A nanobody and its variants against the yeast SIN3 PAH domain

The starting design is a nanobody that sits against the helices of a PAH domain from the Saccharomyces cerevisiae transcriptional regulatory protein SIN3, mainly through its CDR2 loop. All structures and binding effects described here are computed, not measured.

Target sequence: IENNISLNEEVTFFEKAKRYIGNKHLYTEFLKILNLYSQDILDLDDLVEKVDFYLGSNKELFTWFKNFVGYQ

Starting design: QVQLQESGGGLVQPGGSLRLSCAASGFTLRGQSMSWVRQAPGEGREWVSAIKLFSIFIYYADSVKGRFTIARDNVKNTLYLLMDSLKSDDTAVYYCARRVRRSRGRPGYIIWGQGTQVTVSS

Predicted complex (target, then binder):
């Protein structure tokens, strides 16, 4: 049920992000940043700043990400 | 107004299954930190499961791991808890909760639902 309910847009995002980042180690570091936010270690400003390093040059993906997390 | 409304509780036999629902209104569940918390009679609240910003970040208490599944339906704006292999220890009122984070060092807060009773007895 988990895979069907929320996943079409999330799966699409992660597939595109993985392809865009390309390098396996960088993608793993990107996922670690998301986990740190999920664990309340990073705040929203920290999250967006760190994700900018990975996705900021891809305006489509970074815009989607910012909208998804509710960043202004 | 922001509200969480649980449903789906009831009386079941040991080994049975239930699906709890938590309908959200006044906000979208998309990307929110949501959890299930339960309270047995005469006890404090016990955290059960959480789903975070992305649905790949899912967590369970050891006491329910492998038996319960949390899920989020962004289309129906509903959080679920699928409970299998229920035991008498699982008898409790189950609450849906949203942890609201605020930026810039401001304290967050929790929005609670009203709860739904789950009773597991032979």
């Amino acid at each position: 049920i988990e895979n069907n309910i929320s996943l079409n847009e999330e799966v699409t995002f992660f597939e595109k992000a993985k392809r865009y980042i390309g390098n396996k180690h960088l993608y793993t570091e990107f996922l670690k940043i998301l986990n740190l936010y999920s664990q309340d270690i990073l705040d929203l400003d920290d999250l967006v700043e760190k994700v900018d390093f990975y996705l900021g040059s891809n305006k489509e993906l970074f815009t989607w990400f910012k909208n998804f997390v509710g960043y202004q | 107004q922001v509200q969480l409304q649980e449903s789906g509780g009831g009386l079941v036999q040991p080994g049975g299954s239930l699906r709890l629902s938590c309908a959200a209104s006044g906000f979208t569940l998309r990307g929110q930190s949501m959890s299930w918390v339960r309270q047995a009679p005469g006890e404090g609240r016990e955290w059960v499961s959480a789903i975070k910003l992305f649905s790949i970040f899912i967590y369970y208490a050891d006491s329910v791991k492998g038996r319960f599944t949390i899920a989020r339906d962004n289309v129906k704006n509903t959080l679920y808890l699928l409970m299998d292999s229920l035991k008498s220890d699982d008898t409790a009122v189950y609450y849906c909760a949203r942890r609201v984070r605020r930026s810039r060092g401001r304290p967050g807060y929790i929005i609670w639902g009203q709860g739904t009773q789950v009773t597991v007895s032979s």

Numbering is sequential along each chain and follows no antibody scheme. The binder's CDR2 covers a hydrophobic surface that includes target Phe14, Leu34, Tyr37 and Phe68. CDR1 and CDR3 offer arginines to target Glu9 and Asp40, respectively, while the framework touches the target's N-terminal end. Each variant makes one replacement in the parent, meaning the best binder design so far.

The first variant carries Phe54→Val in CDR2, where the phenylalanine lies against target Glu10, Phe13, Phe14, Leu34, Trp64, Phe65 and Phe68. This binder is predicted to stick less well than the parent, so Phe54 stays. No reliable pose emerges, but valine is probably too small to fill such a broad aromatic pocket.

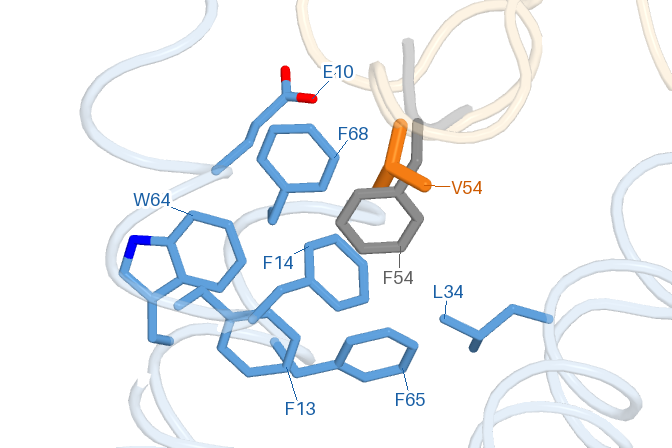
Phe54→Val, with the old side chain gray, the new one orange and target residues blue, including Phe14, Trp64 and Phe68. Each close-up shows one of several predicted models, with close polar atoms joined by dashes; only those that persist from model to model count as bonds in the text.

Ser103→Thr changes a CDR3 serine that has no consistent contact with the target. The complex is likely tighter, and this variant becomes the parent. Thr103 rests against target Leu44, plausibly helped by its extra methyl group. Other changes, including a new salt bridge from binder Arg72 to target Glu10, may contribute.

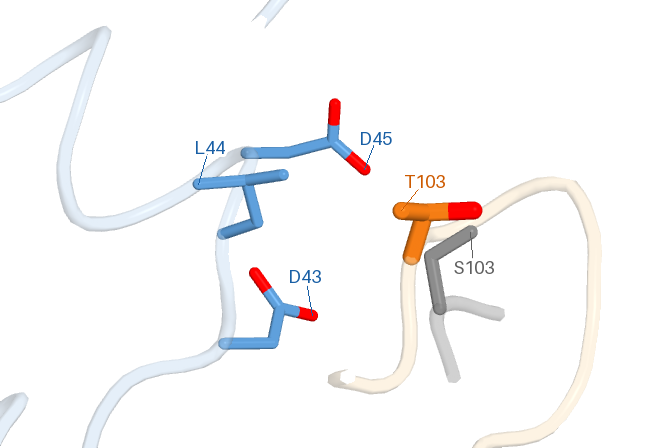
Ser103→Thr beside target Asp43, Leu44 and Asp45.

Arg30→Trp replaces the CDR1 arginine that forms a salt bridge with target Glu9 and leans on target Phe68. With tryptophan in place, predicted affinity is about unchanged, and the parent is kept. Trp30 packs against target Glu9, Trp64 and Phe68 and hydrogen-bonds to Glu10, which may compensate for the missing charge pair.

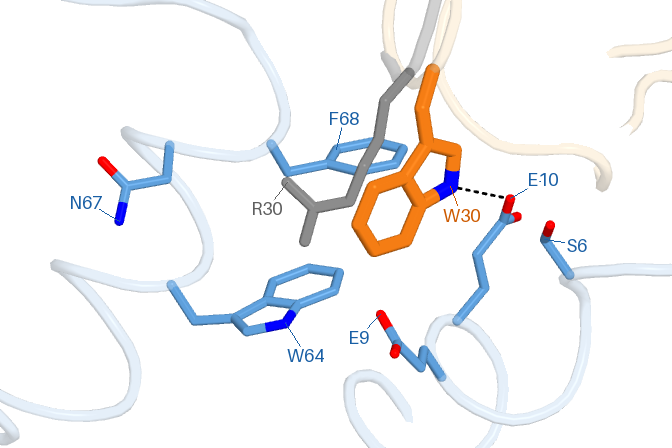
Arg30→Trp with target Glu9, Glu10, Trp64 and Phe68.

Arg30→His replaces the same partner of target Glu9 and Phe68. This binder is expected to hold on far more weakly than the parent, and it is dropped. Its placement on the target is uncertain. Histidine, small and mostly neutral, probably supplies neither arginine's salt bridge nor tryptophan's broad packing.

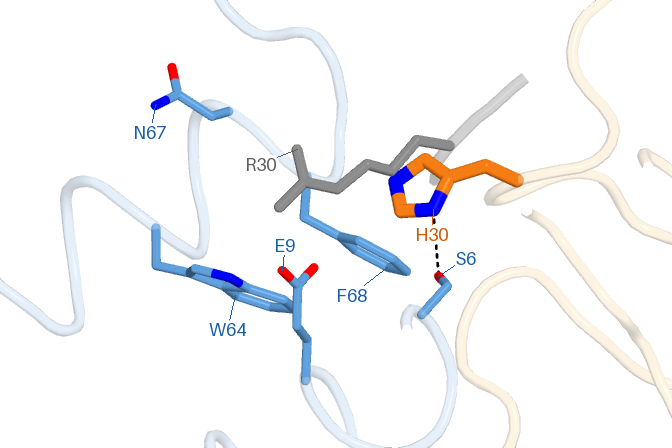
Arg30→His with target Glu9, Trp64 and Phe68.

Ser55→Tyr alters a CDR2 residue that hydrogen-bonds to target Glu10 through both backbone and side chain. The modelled complex is looser than the parent's, so serine stays. Tyr55 keeps the backbone bond and touches target Leu7, Glu10, Val11 and Phe14, but the side-chain bond disappears, as does a bond from binder Lys52 to the backbone of target Ser38. Accommodating the rigid ring may cost more than its packing returns.

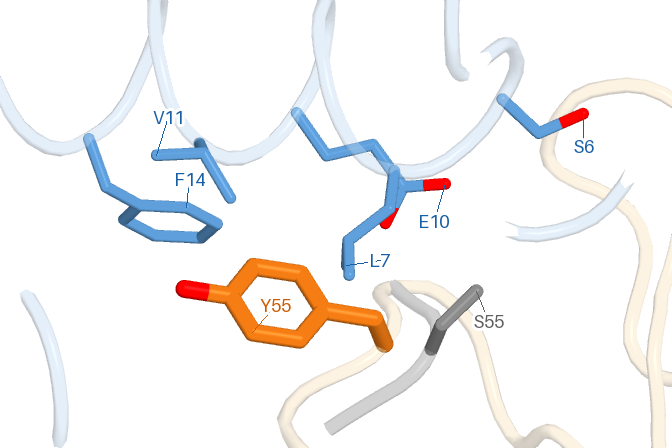
Ser55→Tyr near target Leu7, Glu10, Val11 and Phe14.

Phe57→Asp exchanges a CDR2 ring lying across target Leu34, Asn35 and Ser38 for a short acidic side chain. Computed affinity stays about level, and the parent is retained. Asp57 hydrogen-bonds to target Ser38, suggesting that on this partly polar surface a polar contact can stand in for packing.

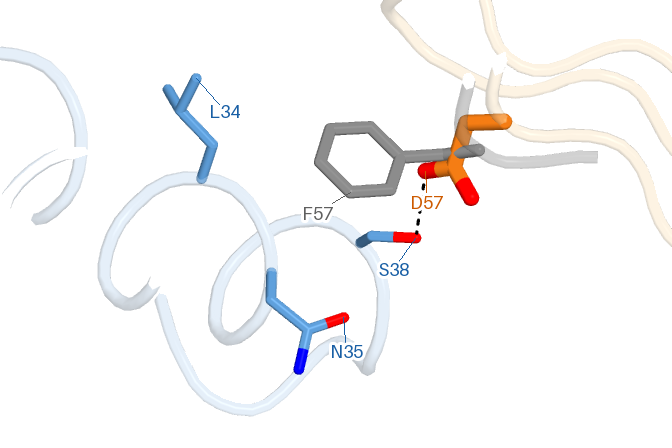
Phe57→Asp with target Leu34, Asn35 and Ser38.

Ser55→Arg returns to the serine bonded to target Glu10. This binder is predicted to stick about as well as the parent, which stays in place. Arg55 keeps the backbone bond and lies along target Leu7 and Glu10. It lacks serine's side-chain bond too, so that loss alone is unlikely to explain the tyrosine result. A flexible chain may simply be easier to accommodate.

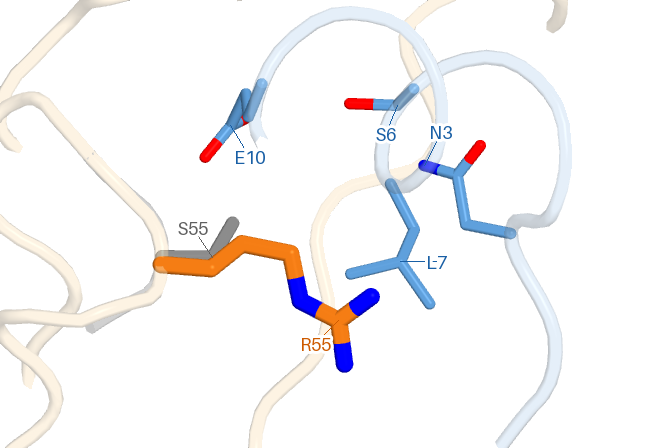
Ser55→Arg near target Ser6, Leu7 and Glu10.

Leu53→Ile moves the branch point of a CDR2 side chain that, in this parent, touches target Leu34, Tyr37, Leu47 and Val69. The complex is likely tighter, making this variant the new parent. The binder shifts, and Ile53 touches only target Tyr37. Meanwhile, binder Phe54 reaches target Val69, and binder Tyr59 hydrogen-bonds to target Asn35. The benefit may therefore come from how the whole loop settles.

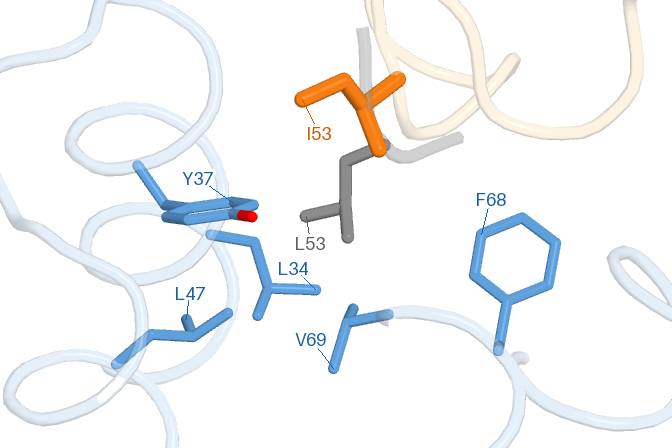
Leu53→Ile among target Leu34, Tyr37, Leu47 and Val69.

Arg101→His changes a CDR3 arginine that hydrogen-bonds to the backbone of target Tyr37 and Leu42, packs against Tyr37 and Asp40, and forms a salt bridge with Asp40. With histidine here, expected affinity is lower, so the parent stands. His101 touches target Tyr37 and hydrogen-bonds to Asp40, but apparently lacks the reach and charge to keep the backbone bonds and salt bridge.

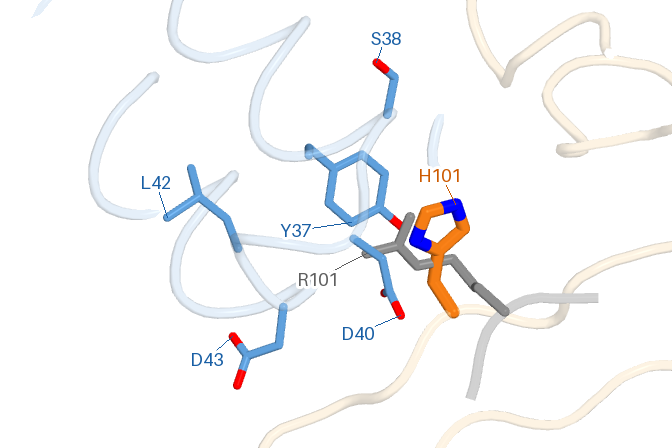
Arg101→His with target Tyr37, Asp40 and Leu42.

Tyr59→Ser shortens the CDR2 side chain now bonded to target Asn35. This binder is predicted to hold less well than the parent and is set aside. Ser59 makes no lasting contact with the target. Both residues carry a hydroxyl, but serine's presumably cannot span the gap.

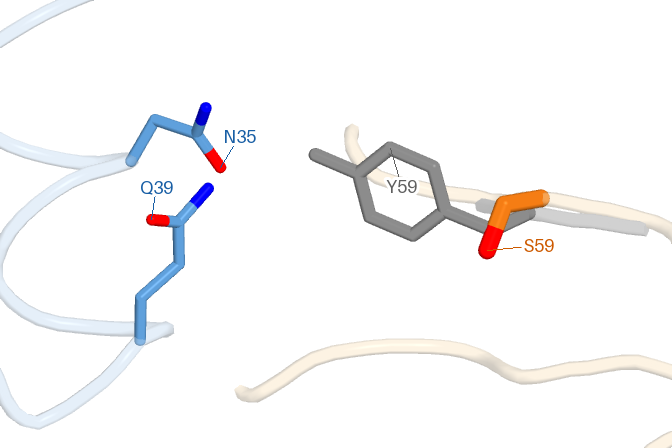
Tyr59→Ser with target Asn35 and Gln39.

Ile53→Tyr puts an aromatic ring where isoleucine touches target Tyr37. The modelled complex is tighter, and this variant takes over as parent. Tyr53 lies against target Tyr37 and Ser38 and hydrogen-bonds to Asp40. Tyrosine seems suited to this junction of helix and loop, offering a ring to the helix and a hydroxyl to the loop's acidic residue.

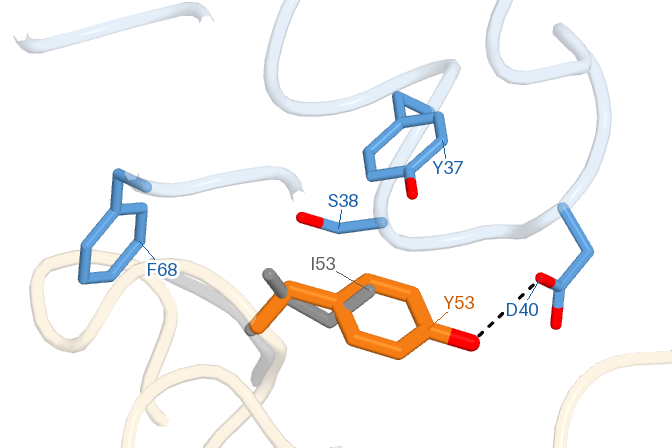
Ile53→Tyr beside target Tyr37, Ser38 and Asp40.

Lys52→Tyr replaces the neighboring CDR2 lysine, which rests on target Ser38. Once this tyrosine is present, predicted affinity falls, so lysine is kept. Tyr52 still touches target Ser38, and the local contacts offer no clear explanation. The loss of the bond between binder Tyr59 and target Asn35 may matter.

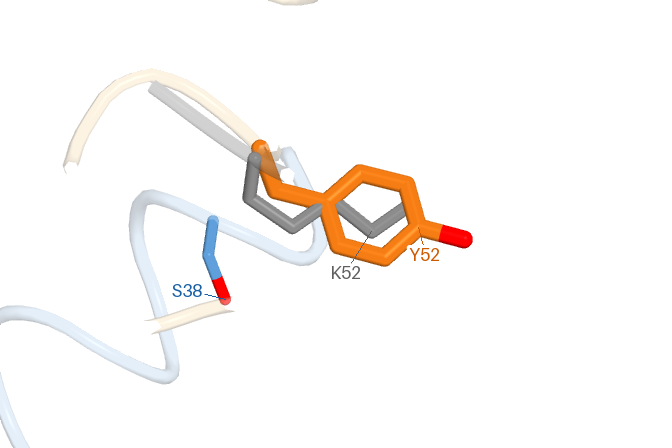
Lys52→Tyr next to target Ser38.

Arg101→Phe revisits the arginine that engages target Tyr37, Asp40 and Leu42. This binder is expected to stick less well than the parent and is not carried forward. The pose changes, Phe101 touches only target Tyr37, and binder Tyr53 and Tyr59 lose their hydrogen bonds. As with histidine, a ring seems unable to replace arginine's polar network.

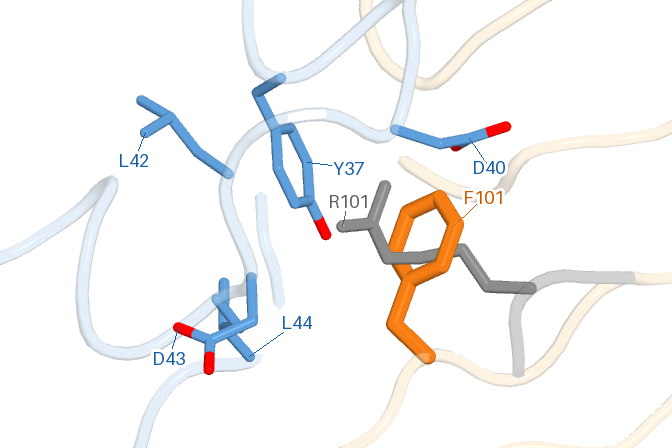
Arg101→Phe with target Tyr37, Asp40 and Leu42.

Gly31→Tyr adds a side chain in CDR1, where glycine only grazes target Phe68. The complex is likely far looser, and the parent remains. Tyr31 reaches target Leu7 and Phe68, but the binder moves: its Arg30 leaves target Glu9 and Phe68, and its Tyr53 loses the bond to target Asp40. There is probably no room for a ring here in the parent's pose.

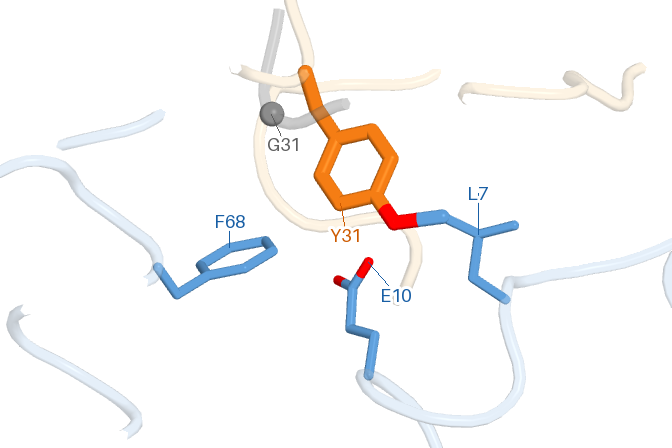
Gly31→Tyr near target Leu7, Glu10 and Phe68.

The best design overall carries Ser103→Thr and Leu53→Tyr, the latter by way of isoleucine. It is predicted to bind far better than the starting design, and its interface is modelled with confidence.

Final design: QVQLQESGGGLVQPGGSLRLSCAASGFTLRGQSMSWVRQAPGEGREWVSAIKYFSIFIYYADSVKGRFTIARDNVKNTLYLLMDSLKSDDTAVYYCARRVRRTRGRPGYIIWGQGTQVTVSS

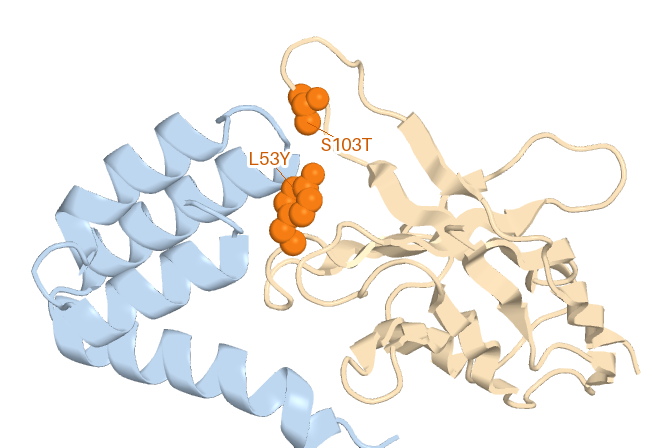
The final complex, with the target pale blue, the binder pale orange and the side chains that differ from the start as orange spheres.

Against this target, the predictions favor an aromatic core surrounded by polar anchors. Binder position 54 wants a large hydrophobic ring against target Phe14, Leu34, Phe65 and Phe68. Tyrosines at binder positions 53 and 59 reach target Asp40 and Asn35, respectively, and threonine at 103 meets target Leu44. Arginine is favored at 101, where it grips the target's backbone and joins binder Arg99 in pairing with target Asp40. Binder position 30 needs either arginine's charge or tryptophan's broad surface.

The predictions leave some freedom at binder position 55, which accepts serine or arginine, and at 57, which accepts phenylalanine or aspartate. They argue against small side chains at 54 and 59, histidine at 30, histidine or phenylalanine at 101, and tyrosine at 52, 55 and especially 31, where added bulk appears to dislodge contacts elsewhere.